Engineer: The target is Protein ApaG, with the sequence: MDNVDVEVKIDIQVETGYLEQHSVEEEQQYAFYYSIRIENLSDMPLQILRRYWLITDGDGDTKEVEGEGVIGKQPRLGPNQHFEYTSSAVIPTEVGVMQGSYTLSDDQGQLYQAEIPAFRLAKPSALH

The starting nanobody, numbered sequentially along its chain, is: EVQLVESGGGLVQAGGSLRLSCVASGISYRAFYIAWYRQPPGNERDWVATIMGDKTEYADSVKGRFTVSRDNAKNTLYLQMNSLEPEDTATYYCWDDSYDIWGQGTLVTVSS

Co-folded model of the target and the binder:
């Protein structure tokens, strides 16, 4: 079970939406939720330790968020188990892009990275 | 810059109540996801309660005794703690996941 560097498989699904009630549009603060489903398709348990986000707004400016856990939790996922969570991001434009990664650990303390593919943040009316 | 500041901690006898506040400052902060954590002396930080939008969740150890609420006009999150027990003794922190920020904490001591 120590041959883990070639067998880590994580599926990540993302859903987003605009949060009108949490936005302050007159001050160019546009809030979006993102809902993540993370599934461990590996044949060993993995624990989510840290998250990293790169957030790019519609003007091309970026900000980074990095920290321990996801929503303050470090879930341990056995094979074929999943974890779902929702959080939010605020950008100064009506559109933007998020991307990032999770840092995972096996039971021996070996670390792995799971990429979160880029996804768009967009206020629905920004398409007018 | 967004900052979180907790207050309302203190010394209270078992069976008593306290209300903690978490005040957010910064330009136009309207938190979507904020949680309360606590760190008992000599122990790791434990999750207590979460507000996400209109939804609340609680750790089993505090269900029925603790209530989270918020006042968006004041950018303030509250933790109402009732029926306090000595094992509730801890430093209490608020956390915002989107900004990855913690407050500096407020100490609650529950005497038996």
């Amino acid at each position: 079970m120590d041959n883990v560097d070639v067998e880590v498989k994580i599926d990540i699904q993302v859903e987003t939406g605009y949060l009108e009630q949490h936005s302050v549009e007159e001050e160019q603060q546009y809030a979006f939720y993102y809902s993540i489903r993370i599934e461990n398709l590996s044949d060993m348990p993995l624990q989510i330790l840290r998250r990293y986000w790169l957030i790019t707004d519609g003007d091309g400016d970026t900000k980074e968020v990095e920290g321990e856990g996801v929503i303050g939790k470090q879930p341990r996922l056995g094979p074929n188990q999943h974890f779902e969570y929702t959080s939010s991001a605020v950008i100064p434009t009506e559109v933007g892009v998020m991307q990032g990664s999770y840092t995972l650990s096996d039971d021996q303390g070996q670390l792995y990275q799971a990429e979160i593919p880029a996804f768009r943040l967009a206020k629905p009316s920004a398409l007018h | 810059e967004v900052q979180l500041v907790e207050s309302g901690g203190g010394l209270v006898q078992a069976g008593g109540s306290l209300r903690l506040s978490c005040v957010a400052s910064g330009i136009s902060y309207r938190a979507f996801y904020i949680a309360w954590y606590r760190q008992p002396p000599g122990n790791e930080r434990d999750w207590v309660a979460t507000i996400m939008g209109d939804k609340t969740e609680y750790a089993d150890s505090v269900k029925g005794r603790f209530t989270v609420s918020r006042d968006n006009a004041k950018n303030t999150l509250y933790l109402q703690m009732n029926s306090l027990e000595p094992e509730d003794t801890a430093t209490y922190y608020c956390w915002d996941d989107s900004y990855d920020i913690w407050g500096q904490g407020t100490l609650v001591t529950v005497s038996s």

Analyst: All structures here are modeled, so every effect on binding is a prediction, not a measurement.

Engineer: What does Y29S+Y33F+S98L do to the nanobody?

Analyst: It is predicted to be deleterious. CDR1 loses a ring at 29 and a hydroxyl at 33, while CDR3 gains a leucine. Neither design docks reliably, so contacts cannot explain the decline.

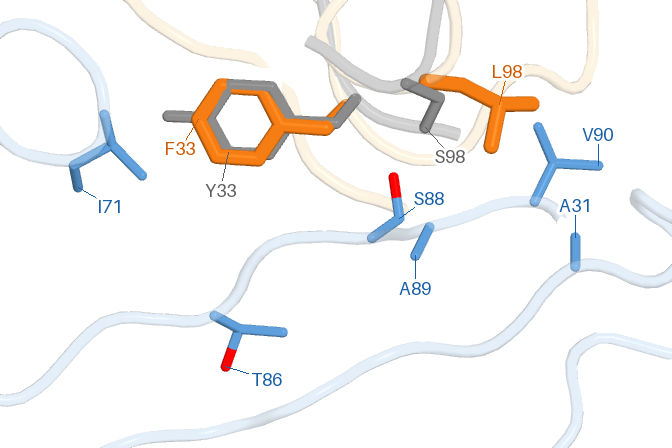
S98L and Y33F near target I71, S88 and V90, with the old binder overlaid on the new pose, old side chains gray, new ones orange and target residues blue. In every panel, a dashed line is a polar contact in that particular model; a bond that most other predictions lack is treated as absent in the text.

Engineer: And R30N, in CDR1?

Analyst: That is predicted to be neutral. With or without this positive charge, the binder finds no settled position, and the starting design remains the incumbent.

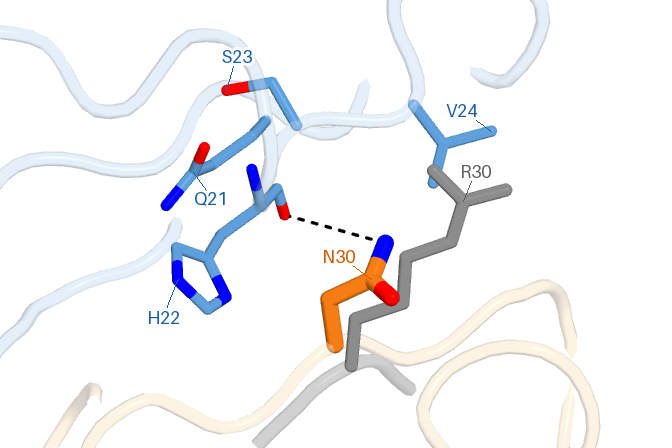
R30N beside target H22, S23 and V24.

Engineer: How does R30E+F32L+Y33E+D97E fare?

Analyst: This step is computed to be unfavorable. CDR1 sheds two rings and turns acidic, and a CDR3 acid lengthens, but there is still no dependable interface to interpret.

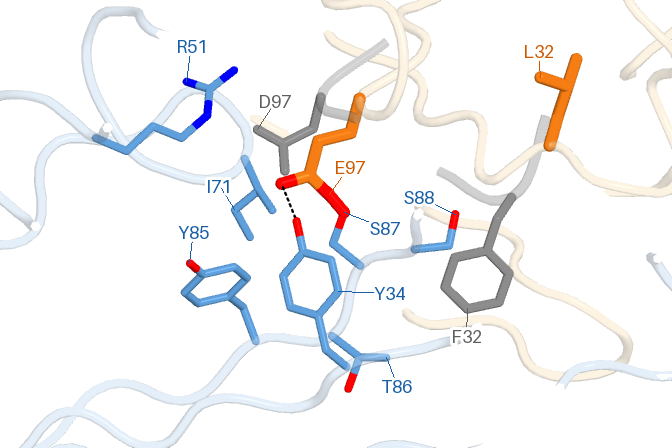
F32L and D97E near target R51, T86 and S88.

Engineer: What about I27F+R30N+Y33W+D97G?

Analyst: It too is predicted to be deleterious. Bulkier aromatics in CDR1 and a flexible glycine in CDR3 leave the placement uncertain, so the starting design stays.

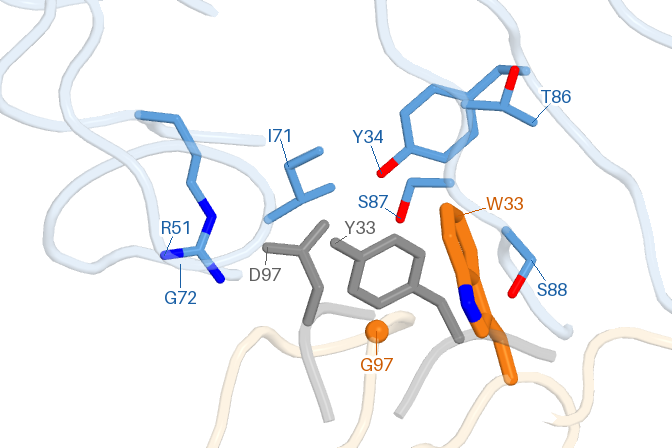
Y33W and D97G near target R51, I71 and S87.

Engineer: What does Y33Q do?

Analyst: It is computed to be highly favorable and gives a new incumbent. The binder now docks in a defined way, with this CDR1 glutamine just grazing target I71, T86, S87 and S88. A slim, uncharged amide may fit this hydroxyl-rich strand more easily than tyrosine, though such light contact hardly explains so large a gain.

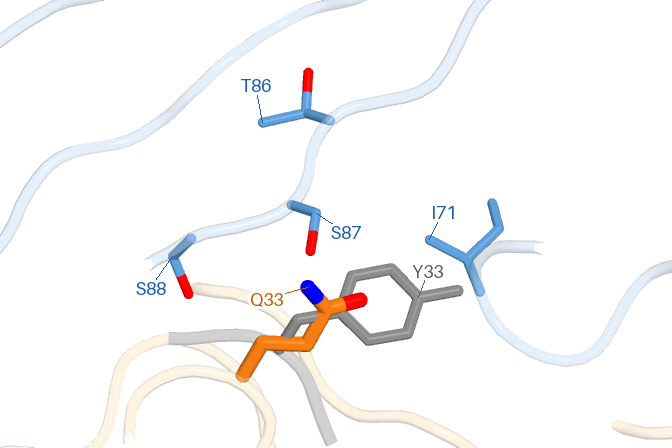
Y33Q beside target I71, T86, S87 and S88.

Engineer: And Q33F at that same position?

Analyst: That is predicted to be strongly deleterious, so glutamine stays. The ring rests against target I71, and contacts shift elsewhere. Binder D97 gains a salt bridge to target R51 but loses its hydrogen bond to the target's S88 backbone, while binder S28 and W47 leave target V24 and G72. In this background, the ring may disturb how the whole binder sits.

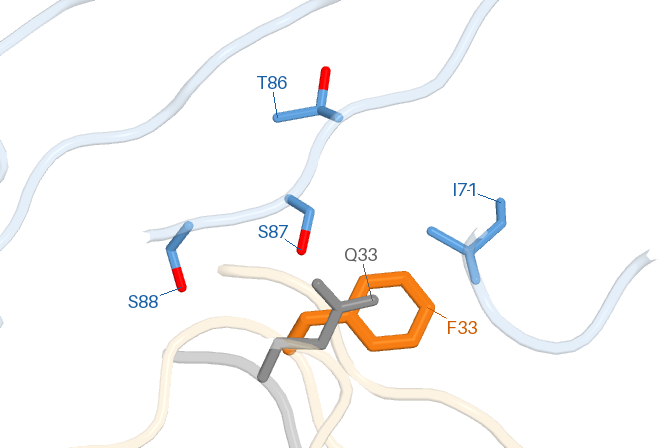
Q33F beside target I71, T86, S87 and S88.

Engineer: What comes of I27M+S98A+Y99L+D100E?

Analyst: The set is computed to be unfavorable and is dropped. In CDR3, A98 lacks serine's hydrogen bond to target S88 and its backbone pairing with target V90, and L99 cannot replace tyrosine's bond to target Q29. E100 still meets target V65, but CDR1 loses contacts with target S23, V24 and E27. Packing alone may not make up for the missing polar bonds.

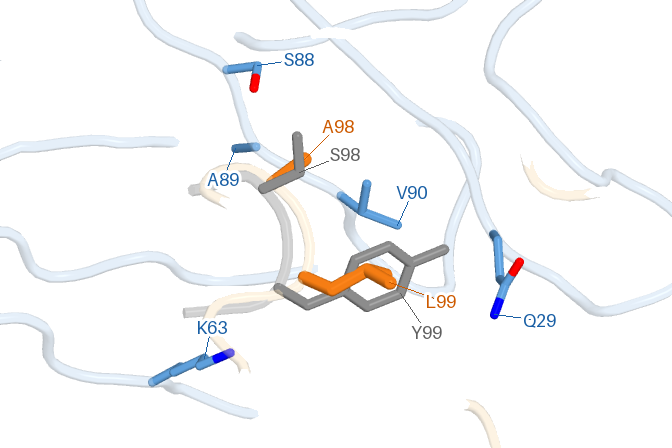
S98A and Y99L near target Q29, S88 and V90.

Engineer: How about S28D+R30D+D97N+Y99D?

Analyst: It is predicted to be severely deleterious, and the docking becomes unreliable. The incumbent's S28 and R30 lie against target V24, and its Y99 against target V90. Three new acids could be repelled by the target loop carrying E26 and E27, although no single substitution can be blamed.

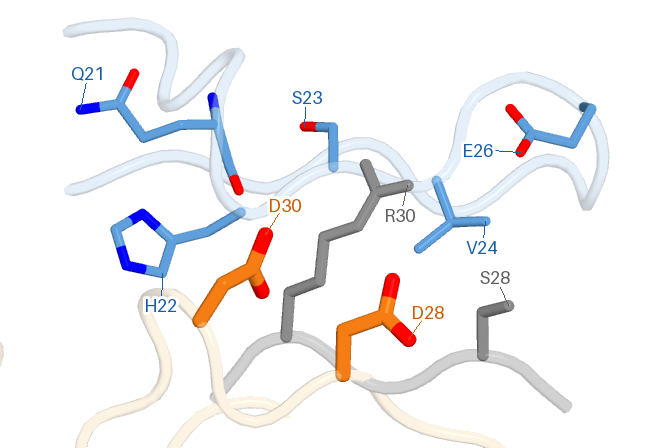
R30D and S28D overlaid on the earlier pose, near target H22, V24 and E26.

Engineer: And S28Q+E57R+D97A?

Analyst: This is computed to be very unfavorable, again with no trustworthy placement. In the incumbent, CDR2's E57 forms a salt bridge with target K73, and CDR3's D97 hydrogen-bonds to target S87 and S88. Arginine would face a like charge and alanine has no polar side chain, so either could contribute.

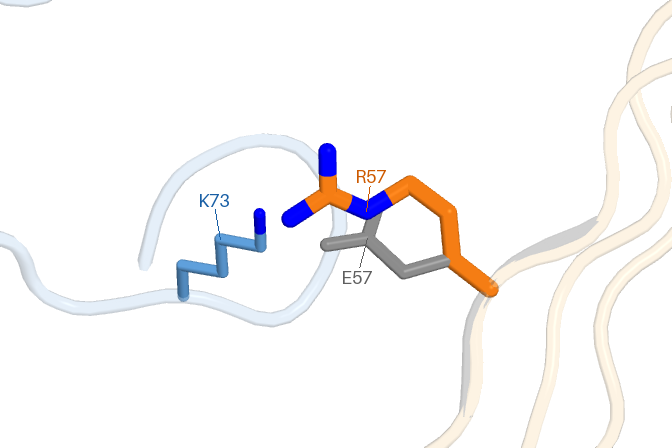
E57R overlaid on the earlier pose, beside target K73.

Engineer: What does S28R do alone?

Analyst: It is predicted to be deleterious. Serine touches target V24, whereas arginine finds no lasting partner. Binder R30 also loses target V24, and binder S98 loses target A89, suggesting that the longer side chain unsettles the fit here.

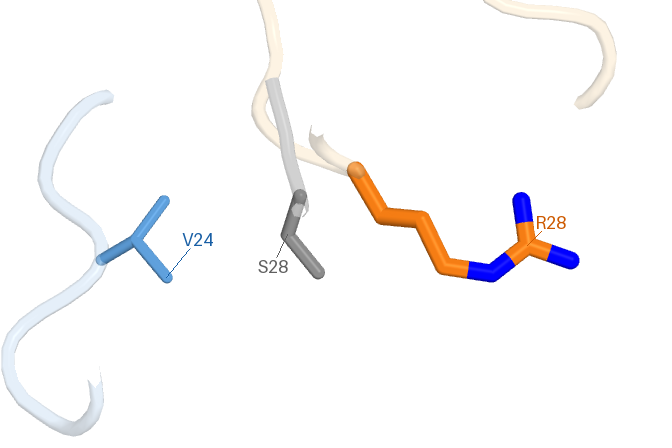
S28R beside target V24.

Engineer: What about I27L+S28H+R30W+Y99P?

Analyst: That step is computed to be strongly unfavorable, and the Y33Q design stays. The variant has no clear binding position. It replaces the CDR1 residues that hold target H22, V24 and E27, while proline removes tyrosine's bond to target Q29 and may distort CDR3.

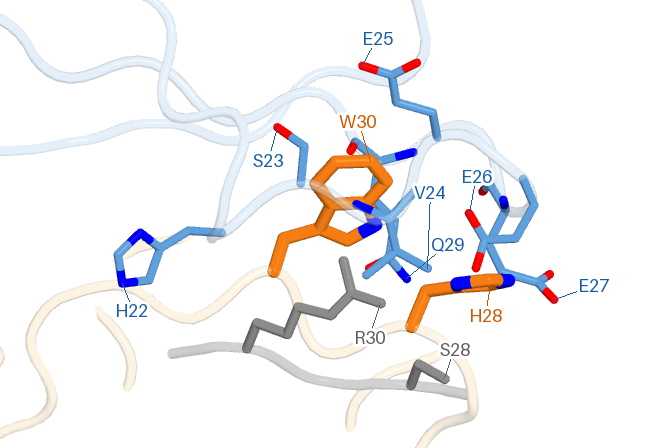
R30W and S28H overlaid on the earlier pose, near target H22, V24 and E26.

Engineer: How does S28R+D97N+Y99R fare?

Analyst: It is predicted to be highly beneficial and becomes the incumbent. Binder R28 now lies against target V24, forms a salt bridge with E26 and bonds through its backbone to Q29. Binder R99 keeps tyrosine's contacts with target Q29 and V90, adding a backbone bond to K63. Binder N97 holds target S87, while binder Q33 takes over the bonding to S88.

The added positive charge plausibly suits the acidic target loop. Yet S28R alone is unfavorable, so the credit belongs to the combination.

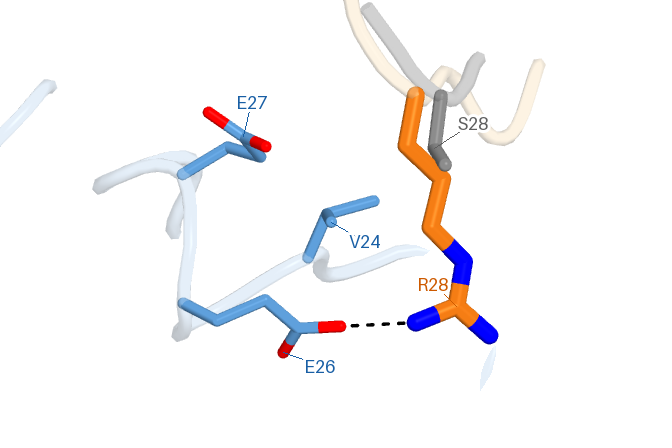
S28R beside target V24, E26 and E27.

Engineer: And K55S+E57D+S98G?

Analyst: The effect is predicted to be neutral, leaving the incumbent in place. In CDR2, position 55 has no steady partner either way, and the shorter D57 still pairs with target K73. Glycine at 98 gives up serine's contacts with target S88 and A89 but retains the backbone pairing with V90, which may matter more than the side chain.

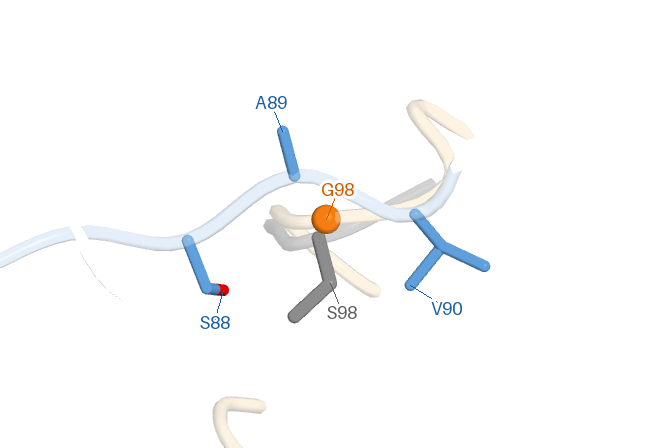
S98G beside target S88, A89 and V90.

Engineer: What happens with R28S+Y29H+R30Y?

Analyst: These CDR1 substitutions are computed to be unfavorable and are not kept. Serine loses the salt bridge to target E26, and histidine loses contacts that are already faint. Tyrosine at 30 still meets target H22, but lacks arginine's hold on V24 and the S23 backbone. A looser grip on this target loop is the likely cost.

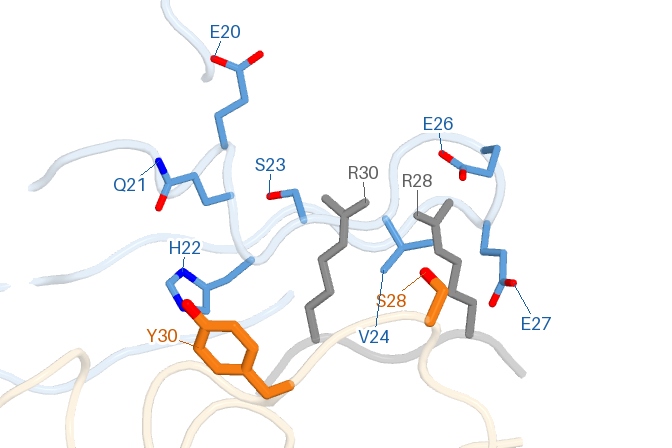
R30Y and R28S near target H22, S23, V24 and E26.

Engineer: How about Y29V+R30Q+N97S?

Analyst: It is predicted to be strongly deleterious, with no reliable docking. Shorter side chains may fail to reach target H22 and V24 from CDR1 position 30, and target S87 from CDR3 position 97, weakening two anchors together.

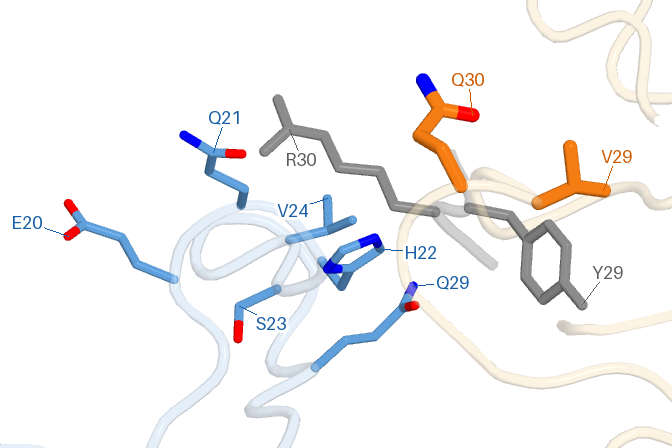
R30Q and Y29V overlaid on the earlier pose, near target H22, V24 and Q29.

Engineer: What does Q33F+I34L+K55S+S98G do?

Analyst: This step is computed to be favorable and is carried forward. Binder F33 trades glutamine's hydrogen bonds for packing against target I71 and S87, while binder N97 picks up bonds to target S88. Binder G98 uses its backbone to bond to target S88 and V90, and binder L34 and S55 make no lasting contact.

Q33F alone is strongly unfavorable in the earlier background. Perhaps the ring fits once binder N97 and G98 can satisfy the target strand, but no variant isolates the cause.

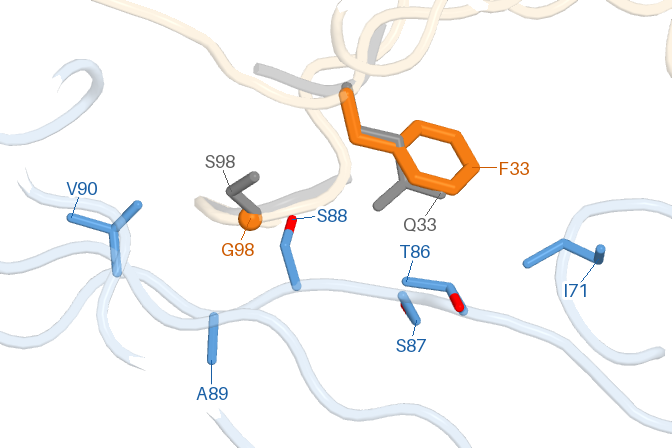
Q33F and S98G near target I71, S87, S88 and V90.

Engineer: Which design is best overall?

Analyst: The one carrying S28R+Y33F+I34L+K55S+D97N+S98G+Y99R, which is predicted to bind far better than the start: EVQLVESGGGLVQAGGSLRLSCVASGIRYRAFFLAWYRQPPGNERDWVATIMGDSTEYADSVKGRFTVSRDNAKNTLYLQMNSLEPEDTATYYCWDNGRDIWGQGTLVTVSS

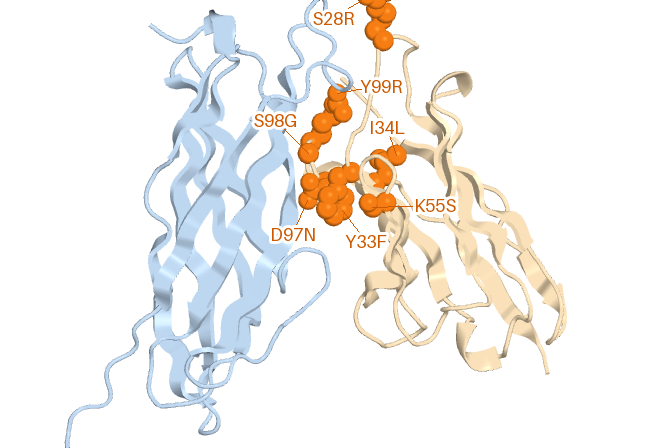
The final complex, with the target pale blue, the binder pale orange and side chains that differ from the start as orange spheres.

Engineer: So what does this target want from a binder?

Analyst: The predictions favor holding both the target's acidic loop and its T86 to V90 strand. At the loop, they favor binder arginines at 28 and 30, reaching target E26, V24 and H22, with binder F32 against target L19 and H22.

Along the strand, they favor a hydrogen-bonding amide at binder 97, glycine or serine at 98 for backbone pairing with target V90, and a long polar side chain at 99 that reaches target Q29. Binder 33 suits glutamine, or phenylalanine in the final combination. An acid at binder 57 pairs with target K73, which framework W47 also touches.

They disfavor combinations that acidify CDR1, replace R30 in a docked binder, reverse the charge at 57 or strip hydrogen bonds from CDR3. Large side chains at 28 and 33 need judging in context, since their predicted effect depends on the substitutions that accompany them.